The target is a bacterial phosphoribosyl-ATP pyrophosphohydrolase. The site spans helices and loops, mixing aromatic and aliphatic side chains with acidic ones.

Target sequence: MKISISSEEFVNEFSELKRQLVEGYFSKDSEISRLNTLEDAGIDAKQLDVIKGVVDESLTDALYTILLGLEGSAAIGKHQICYKLQDELGTELTGEFEELAFEALQEKHT

Starting antibody Fv: VH: QVQLQESGPGLVKPSETLSLTCTVSGFPNKGRLYHWVRQAPGKGLEWLGVIFFIGITIYNTPFTSRLTISVDTSKNQFSLKLSSVTAADTAVYYCARTRAGVLEHWGQGTLVTVSS VL: EIVLTQSPDFQSVTPKEKVTITCRASQSVGNNLHWYQQKPDQSPKLLIKHASKLESGIPSRFSGSGSGTDFTLTINSLEAEDAATYYCQQRYGNLRTFGQGTKLEIK

Co-folded model of the target and the binder:
Amino acid sequence: MKISISSEEFVNEFSELKRQLVEGYFSKDSEISRLNTLEDAGIDAKQLDVIKGVVDESLTDALYTILLGLEGSAAIGKHQICYKLQDELGTELTGEFEELAFEALQEKHT
Amino acid sequence: QVQLQESGPGLVKPSETLSLTCTVSGFPNKGRLYHWVRQAPGKGLEWLGVIFFIGITIYNTPFTSRLTISVDTSKNQFSLKLSSVTAADTAVYYCARTRAGVLEHWGQGTLVTVSS
Amino acid sequence: EIVLTQSPDFQSVTPKEKVTITCRASQSVGNNLHWYQQKPDQSPKLLIKHASKLESGIPSRFSGSGSGTDFTLTINSLEAEDAATYYCQQRYGNLRTFGQGTKLEIK
């Protein structure tokens, strides 16, 4: 059982979560698919590509903001709070998220 | 290269609102954080606040009631409004962009004088 | 709020000397301490990031050390162009703060 995680590994789990959600939403054989609902509403293939892009961007913006907010680089909402996040061994994970999250969530979308 | 340029009136009357714009050129703004820092004549640097490109802000404690930072992503601009100014707000105002948690790119600064 | 206190406030120095500037934080900031140089009538310029990492394009005579609460910027052989004010800055908490500055002048 893994009980320690690096800051880079932790941040990359968010990028993977986003990838899984986007692929799952827009795949016919996925248990979380939204494809049937969208096609039943008359959404065509070009419109599906646009919607998929908007969903991807929405998740990117939300996850990136959360990661920055966990270390105080940004606020998640209206309160300016500095959080500290540790793994099970007490290793502090915060402090590098702005750079790591940019690489994982923003640069890979160039 | 990334370039940041502050603009706005150089003179503001006491009790009015100081308003500045920072225009960013050279690269997309997505994912970056933008800061305002000021420096009164002969004094040190004072951090005012930061905005993330989707509009989320953090303000330095003394300024929370008077300061608004906003962004216009369609124009690659972010702005500062500081209300109810006094002579103590006379300073050079800088905008700056974060890279890897540090203020790597700075504008040239613009002097704003608060005087009757 | 994390207060950064620099020492000295001012120092008159001779070229080729080794110069040491200190920054003390009121609580631990880990290695989230950065150094900036500001020459007269210019914008600040990043010198050292994360306590000890030299920024690209900065001369190797500059170095940084420390962690936690006590940090040092060293100029190993001062040059005339190094006459400037130096600031430490922290980003460990949600607020960013600067030290009060250390002004170096050449004799």
């Amino acid at each position: 059982m893994k009980i320690s995680i690096s800051s880079e590994e932790f941040v990359n789990e968010f990028s993977e979560l986003k990838r899984q959600l986007v692929e799952g939403y827009f795949s016919k054989d996925s248990e979380i698919s939204r494809l049937n609902t969208l096609e039943d509403a008359g959404i065509d293939a070009k419109q599906l590509d646009v919607i998929k892009g908007v969903v991807d961007e929405s998740l990117t913006d939300a996850l990136y903001t959360i990661l920055l907010g966990l270390e105080g680089s940004a606020a998640i909402g209206k309160h300016q709070i500095c959080y500290k996040l540790q793994d099970e061994l007490g290793t502090e994970l915060t402090g590098e998220f702005e750079e790591l999250a940019f690489e994982a969530l923003q640069e890979k979308h160039t | 290269q990334v370039q940041l340029q502050e603009s706005g009136p150089g003179l503001v009357k006491p009790s009015e609102t100081l308003s500045l714009t920072c225009t960013v050129s050279g690269f997309p703004n997505k994912g970056r954080l933008y800061h305002w820092v000021r420096q009164a004549p002969g004094k040190g640097l004072e951090w005012l606040g930061v905005i993330f490109f989707i509009g989320i802000t953090i303000y330095n404690t003394p300024f929370t009631s008077r300061l608004t930072i906003s962004v216009d992503t369609s124009k690659n601009q972010f702005s500062l409004k500081l209300s109810s100014v006094t002579a103590a707000d006379t300073a050079v105002y800088y905008c700056a962009r974060t890279r890897a948690g540090v203020l790597e790119h700075w504008g040239q600064g613009t002097l704003v004088t608060v005087s009757s | 709020e994390i207060v950064l206190t620099q020492s000295p406030d001012f120092q008159s120095v001779t070229p080729k000397e080794k110069v040491t500037i200190t920054c003390r934080a009121s609580q631990s900031v880990g290695n989230n301490l950065h150094w900036y140089q500001q020459k007269p009538d210019q914008s600040p310029k990043l010198l050292i990031k994360h306590a000890s990492k030299l920024e690209s394009g900065i001369p190797s005579r500059f170095s940084g050390s420390g962690s936690g609460t006590d940090f040092t910027l060293t100029i190993n052989s001062l040059e005339a162009e190094d006459a400037a004010t130096y600031y430490c800055q922290q980003r460990y908490g949600n607020l960013r703060t600067f030290g009060q500055g250390t002004k170096l002048e050449i004799k």

Numbering is sequential along each chain. Binder residues are marked heavy or light, and all others are the target's. Every structure and verdict here comes from a computed assessment of the interface, with no affinity measured.

## Variant 1

Problem: How does the starting design respond to heavy K30Y/F53H/Y59H with light R91N?

Solution: It is predicted to bind far worse. Light R91 originally forms a salt bridge with E71, which neutral asparagine cannot do. The variant has no reliable pose, however, and blame cannot be divided among the edits.

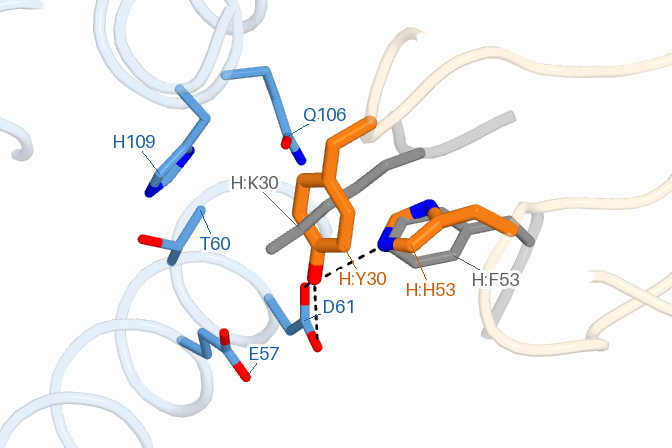
Heavy K30Y/F53H near E57, D61 and Q106, with old side chains gray, new ones orange and target residues blue. The close-ups each come from a single predicted structure, whose polar contacts are dashed; some don't hold up in repeat predictions, and the text doesn't count them.

## Variant 2

Problem: What does light N32Y do in CDR-L1?

Solution: Predicted binding is about the same, so the start remains the running best. Asparagine only grazes G95, whereas tyrosine rests against it and hydrogen-bonds to the T94 backbone. These added contacts bring no evident gain.

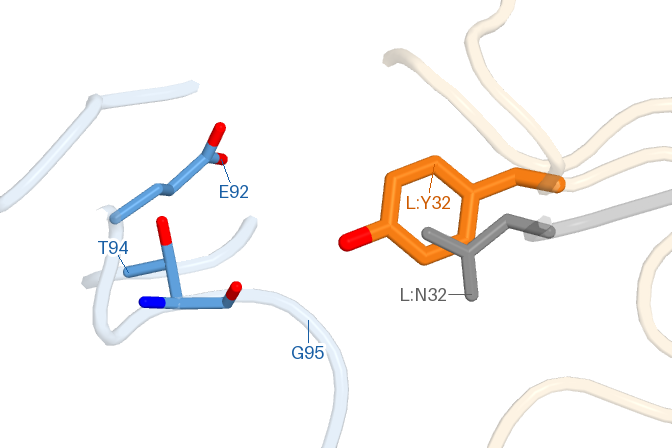
Light N32Y beside E92, T94 and G95.

## Variant 3

Problem: How does heavy G31Q/I54Q/I56Q/G101R fare?

Solution: It scores far below the running best and cannot be placed with confidence. Two glycines gain long side chains, and two isoleucines, lying by T65 and A75, turn polar. Crowding or lost hydrophobic contact could each be responsible.

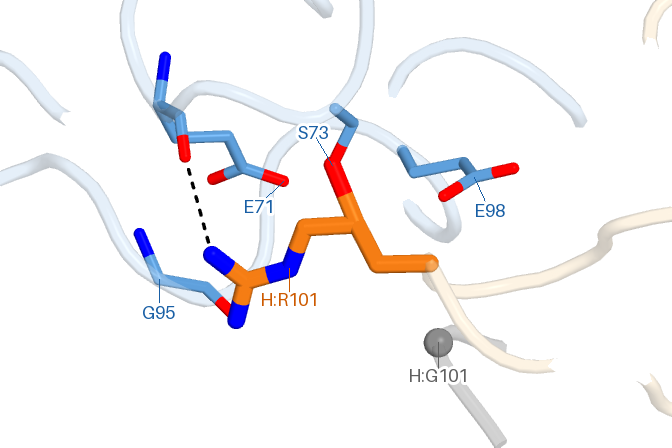
Heavy G101R amid E71, S73, G95 and E98.

## Variant 4

Problem: What follows from light R91K in CDR-L3?

Solution: The edit is predicted to be harmless, but is not adopted. Lysine keeps the hydrogen bond to S73 and trades arginine's E71 salt bridge for a hydrogen bond to that residue's backbone. The bridge itself therefore seems dispensable.

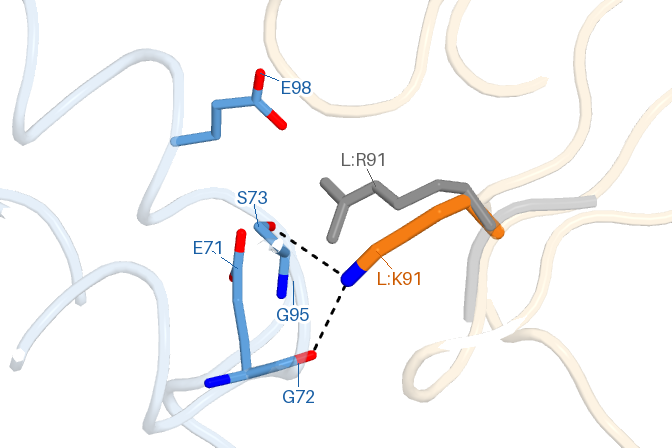
Light R91K beside E71, G72 and S73.

## Variant 5

Problem: What happens with heavy K30H in CDR-H1?

Solution: Predicted binding is much weaker, with no dependable pose. Lysine only skims E57, D61, F102 and Q106, so direct contacts do not explain the drop. Its positive charge may complement the two acidic residues from a distance, which mostly neutral histidine would do poorly.

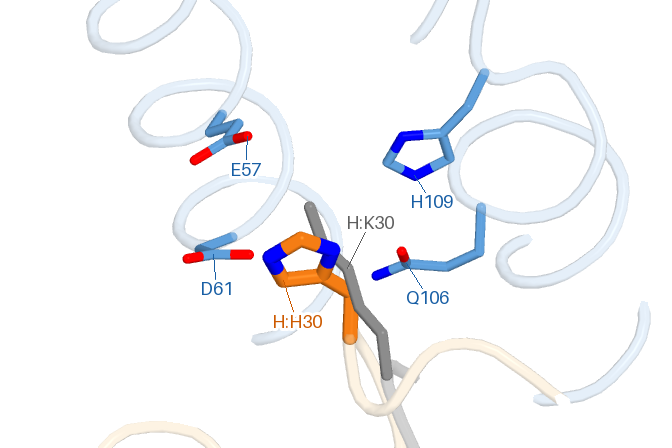
Heavy K30H near E57, D61, Q106 and H109.

## Variant 6

Problem: Where does heavy F52Y/I54N/I58L with light G93I land?

Solution: It greatly underperforms in silico, and its placement is uncertain. In the running best, heavy F52 lies against Y64, and heavy I58 against A74 and Q80. Changes in polarity and shape may upset this packing, though no edit is isolated.

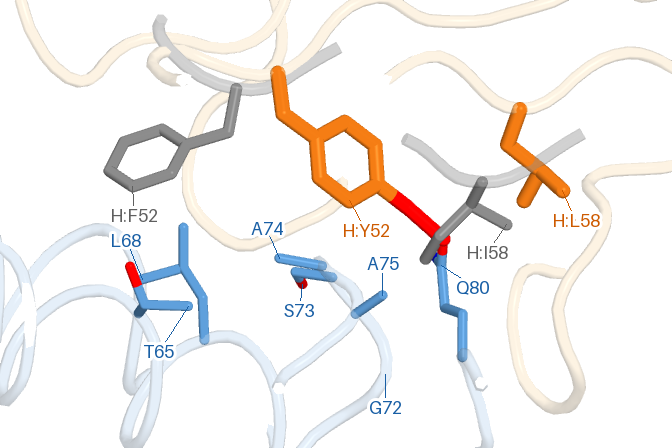
Heavy F52Y/I58L near T65, L68, A74 and Q80.

## Variant 7

Problem: How does heavy G101H in CDR-H3 compare?

Solution: It is predicted to bind worse. Glycine sits at the edge of contact with E98, and the histidine variant yields no trustworthy pose. A ring may be too bulky here.

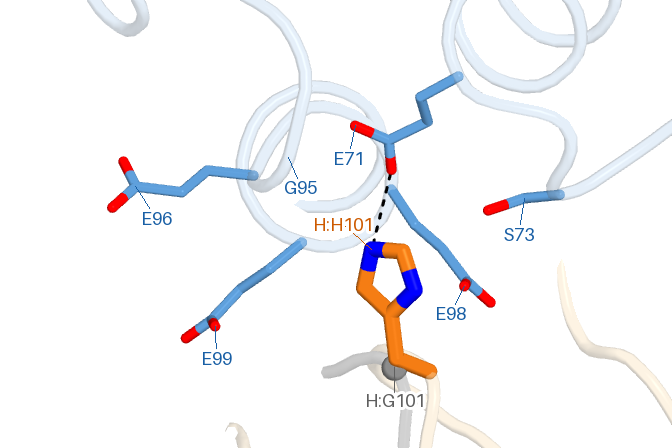
Heavy G101H among E71, E96, E98 and E99.

## Variant 8

Problem: What about heavy G101A at the same position?

Solution: It scores level with the running best, and glycine stays. Alanine nestles against E98 and E99, and light R91 gains a salt bridge to E99, while heavy L33 loses contact with E98. There appears to be room for a methyl group.

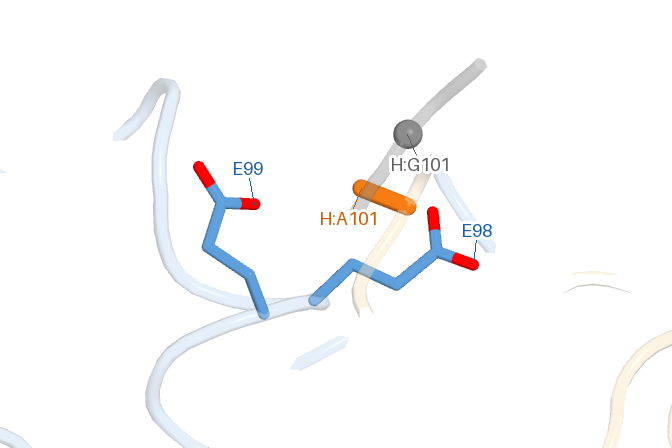
Heavy G101A beside E98 and E99.

## Variant 9

Problem: What is the effect of light R96H in CDR-L3?

Solution: The edit is predicted to be very harmful, leaving the pose unresolved. Arginine lies along S73 and hydrogen-bonds to its backbone. Histidine probably lacks the reach to hold this target loop.

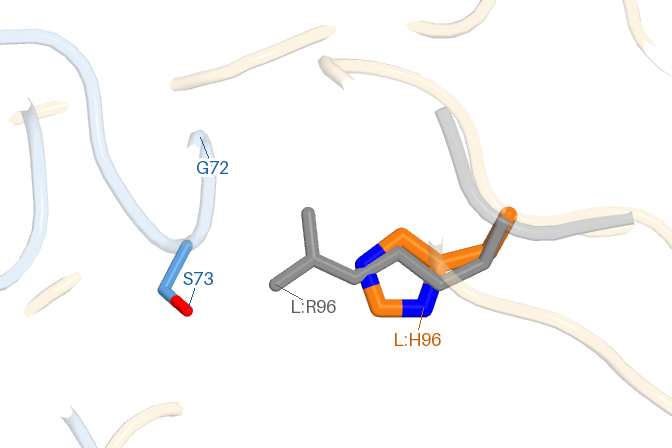
Light R96H by G72 and S73, with the variant laid onto the earlier pose.

## Variant 10

Problem: What comes of heavy G31F/F53Y with light N32Y/R91K?

Solution: It is predicted to bind better and becomes the running best. Heavy F31 keeps glycine's backbone hydrogen bond to Y64 and adds a ring against T60, Y64, F102 and Q106. Heavy Y53 hydrogen-bonds to D61, which phenylalanine only brushes, and heavy R32 gains a salt bridge with E99.

Light Y32 and light K91 bond to the T94 and E71 backbones, as they do singly. Since neither helps alone, the gain likely involves the heavy edits, whose shares cannot be separated.

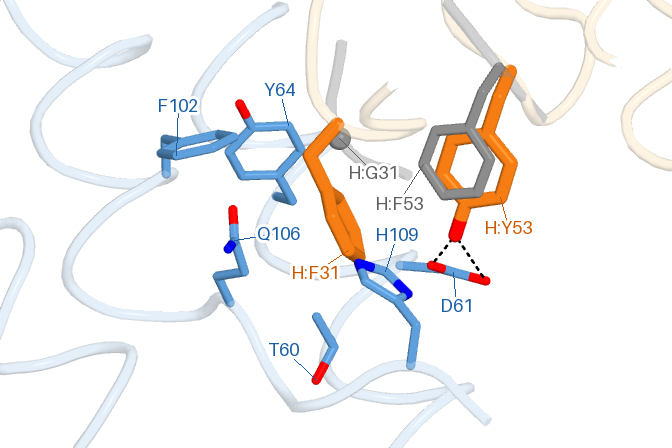
Heavy G31F/F53Y with T60, D61, Y64, F102 and Q106.

## Variant 11

Problem: How does heavy F52I in CDR-H2 perform?

Solution: Predicted binding hardly changes, and the edit is not kept. Phenylalanine contacts Y64 and L68, while isoleucine meets T65 and A74 instead. A nonpolar side chain apparently serves here without being aromatic.

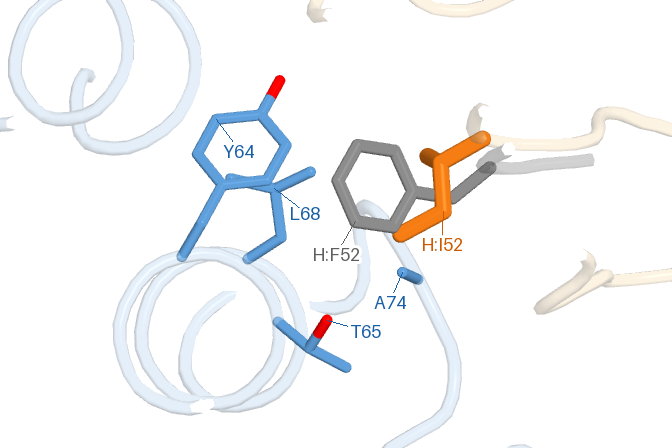
Heavy F52I among Y64, T65, L68 and A74.

## Variant 12

Problem: What results from heavy L33Q/F52R with light Y32F/N94H?

Solution: The variant scores far below the running best, without a credible pose. Heavy L33 ordinarily leans on S73 and E98, and heavy F52 on Y64 and L68. Burying polar or charged groups there may be costly, but the light edits also alter residues that hydrogen-bond to the T94 and Q80 backbones.

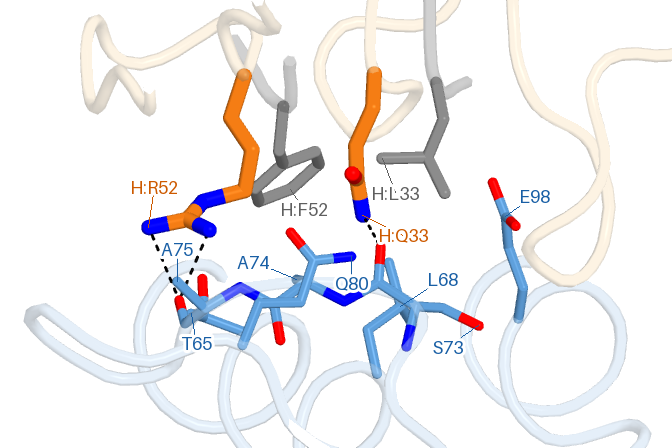
Heavy L33Q/F52R near T65, L68, S73 and E98.

## Variant 13

Problem: What does heavy A100G do in CDR-H3?

Solution: It outperforms the running best in silico and is carried forward. Both alanine and glycine make only marginal contact with E98 and E99, so local contacts do not explain the gain. Elsewhere, heavy Y53 now also presses against D61. Glycine's flexibility may let the interface settle.

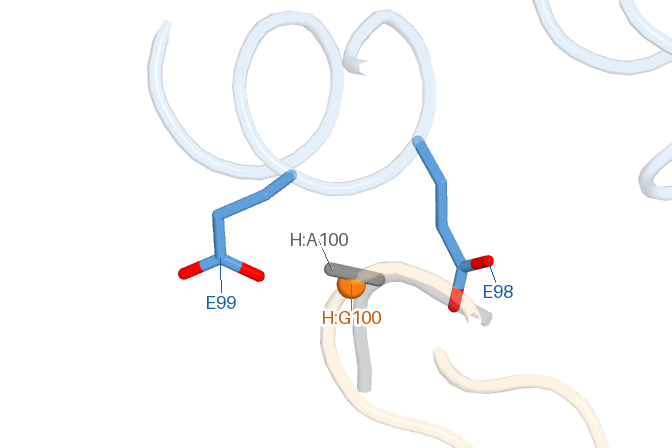
Heavy A100G beside E98 and E99.

## Variant 14

Problem: How does heavy F31L/Y53A with light K91Q/Y92F compare?

Solution: Predicted binding is far weaker, and no clear pose emerges. The edits remove the ring lying against Y64 and F102, the hydroxyls suited to bonding with D61 and E92, and a positive charge near E71. Any of these losses could matter.

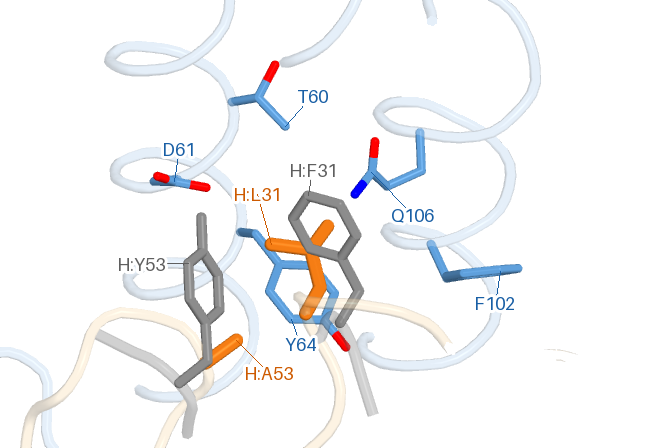
Heavy F31L/Y53A near D61, Y64 and F102.

## Variant 15

Problem: What happens with heavy I56S in CDR-H2?

Solution: The variant is predicted to bind much worse. Isoleucine covers A74 and A75, while serine keeps the A74 contact and hydrogen-bonds to the A75 backbone. The pose shifts, and heavy F31 loses its Y64 hydrogen bond and F102 contact. Hydrophobic cover of these alanines seems to steady the wider interface.

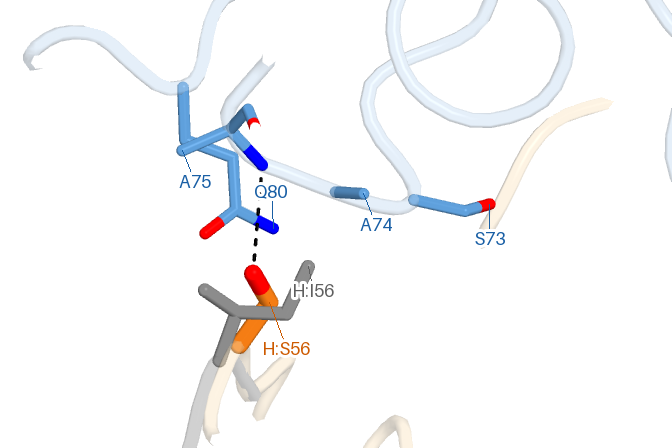
Heavy I56S by A74 and A75, with the old binder laid onto the new pose.

## Variant 16

Problem: What is the effect of heavy I54T in that same loop?

Solution: It is predicted to be very harmful. Isoleucine rests on D61 and T65, but threonine holds no lasting contact. The binder moves, taking heavy F31 off T60 and F102, and heavy L33 off L68. Threonine is plausibly too small or polar to brace this helix.

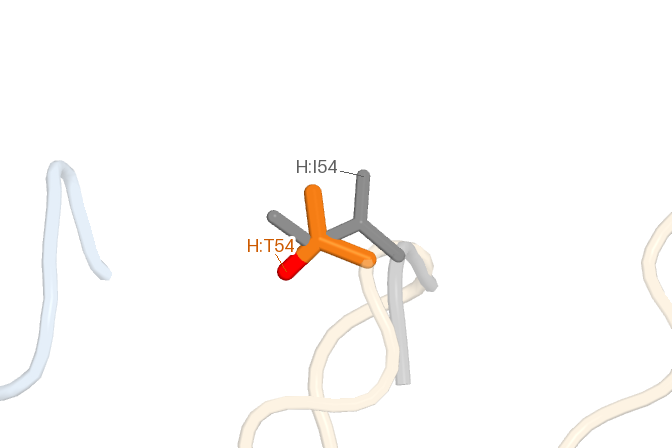
Heavy I54T, with the old binder laid onto the new pose and no target residue close enough to draw.

## Variant 17

Problem: Where does heavy N29W/Y53K/T98N with light K91S land?

Solution: It scores far below the running best, with its pose in doubt. The edits replace residues that contact F102, hydrogen-bond to D61 and reach the E71 backbone. Tryptophan's bulk or serine's short reach might contribute, but the cause is unresolved.

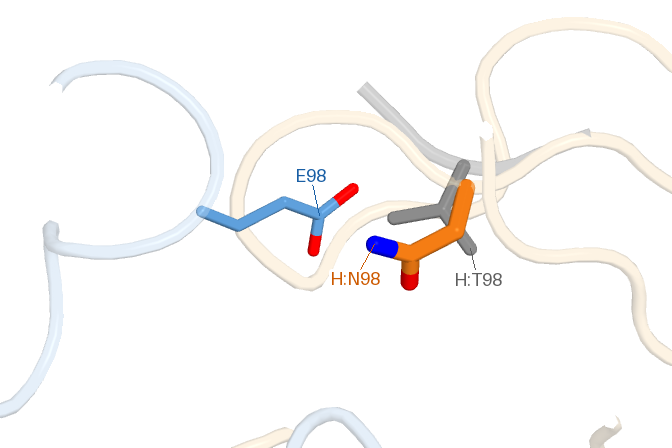
Heavy T98N near E98, with the variant laid onto the earlier pose.

## What the target wants

The overall best is variant 13, carrying heavy G31F/F53Y/A100G and light N32Y/R91K. It is predicted to bind far better than the start, with moderate confidence in the modelled interface.

Final sequence: VH: QVQLQESGPGLVKPSETLSLTCTVSGFPNKFRLYHWVRQAPGKGLEWLGVIFYIGITIYNTPFTSRLTISVDTSKNQFSLKLSSVTAADTAVYYCARTRGGVLEHWGQGTLVTVSS VL: EIVLTQSPDFQSVTPKEKVTITCRASQSVGNYLHWYQQKPDQSPKLLIKHASKLESGIPSRFSGSGSGTDFTLTINSLEAEDAATYYCQQKYGNLRTFGQGTKLEIK

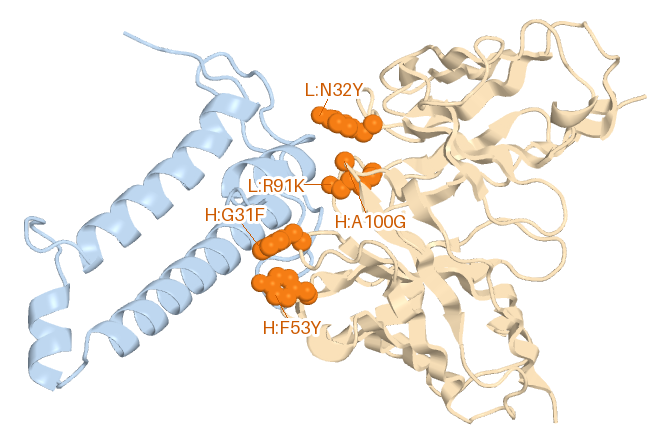
The final complex, with the target pale blue, the binder pale orange and side chains that differ from the start as orange spheres.

The predictions favor hydrophobic packing from heavy I54 on D61 and T65, and from heavy I56 on A74 and A75, with phenylalanine or isoleucine at heavy 52. They also favor an aromatic ring at heavy 31 against Y64 and F102 and a tyrosine at heavy 53 for D61, though these two are supported only together. CDR-H3 does best with glycine at heavy 100 and glycine or alanine at heavy 101.

Long, positive side chains appear to suit the stretch from E71 to S73: arginine at light 96, and arginine or lysine at light 91. Lysine is favored at heavy 30 despite its sparse contacts. The predictions argue against histidine at heavy 30 or light 96, bulk at heavy 101, and polar replacements at heavy 54 or heavy 56, even one that adds a hydrogen bond.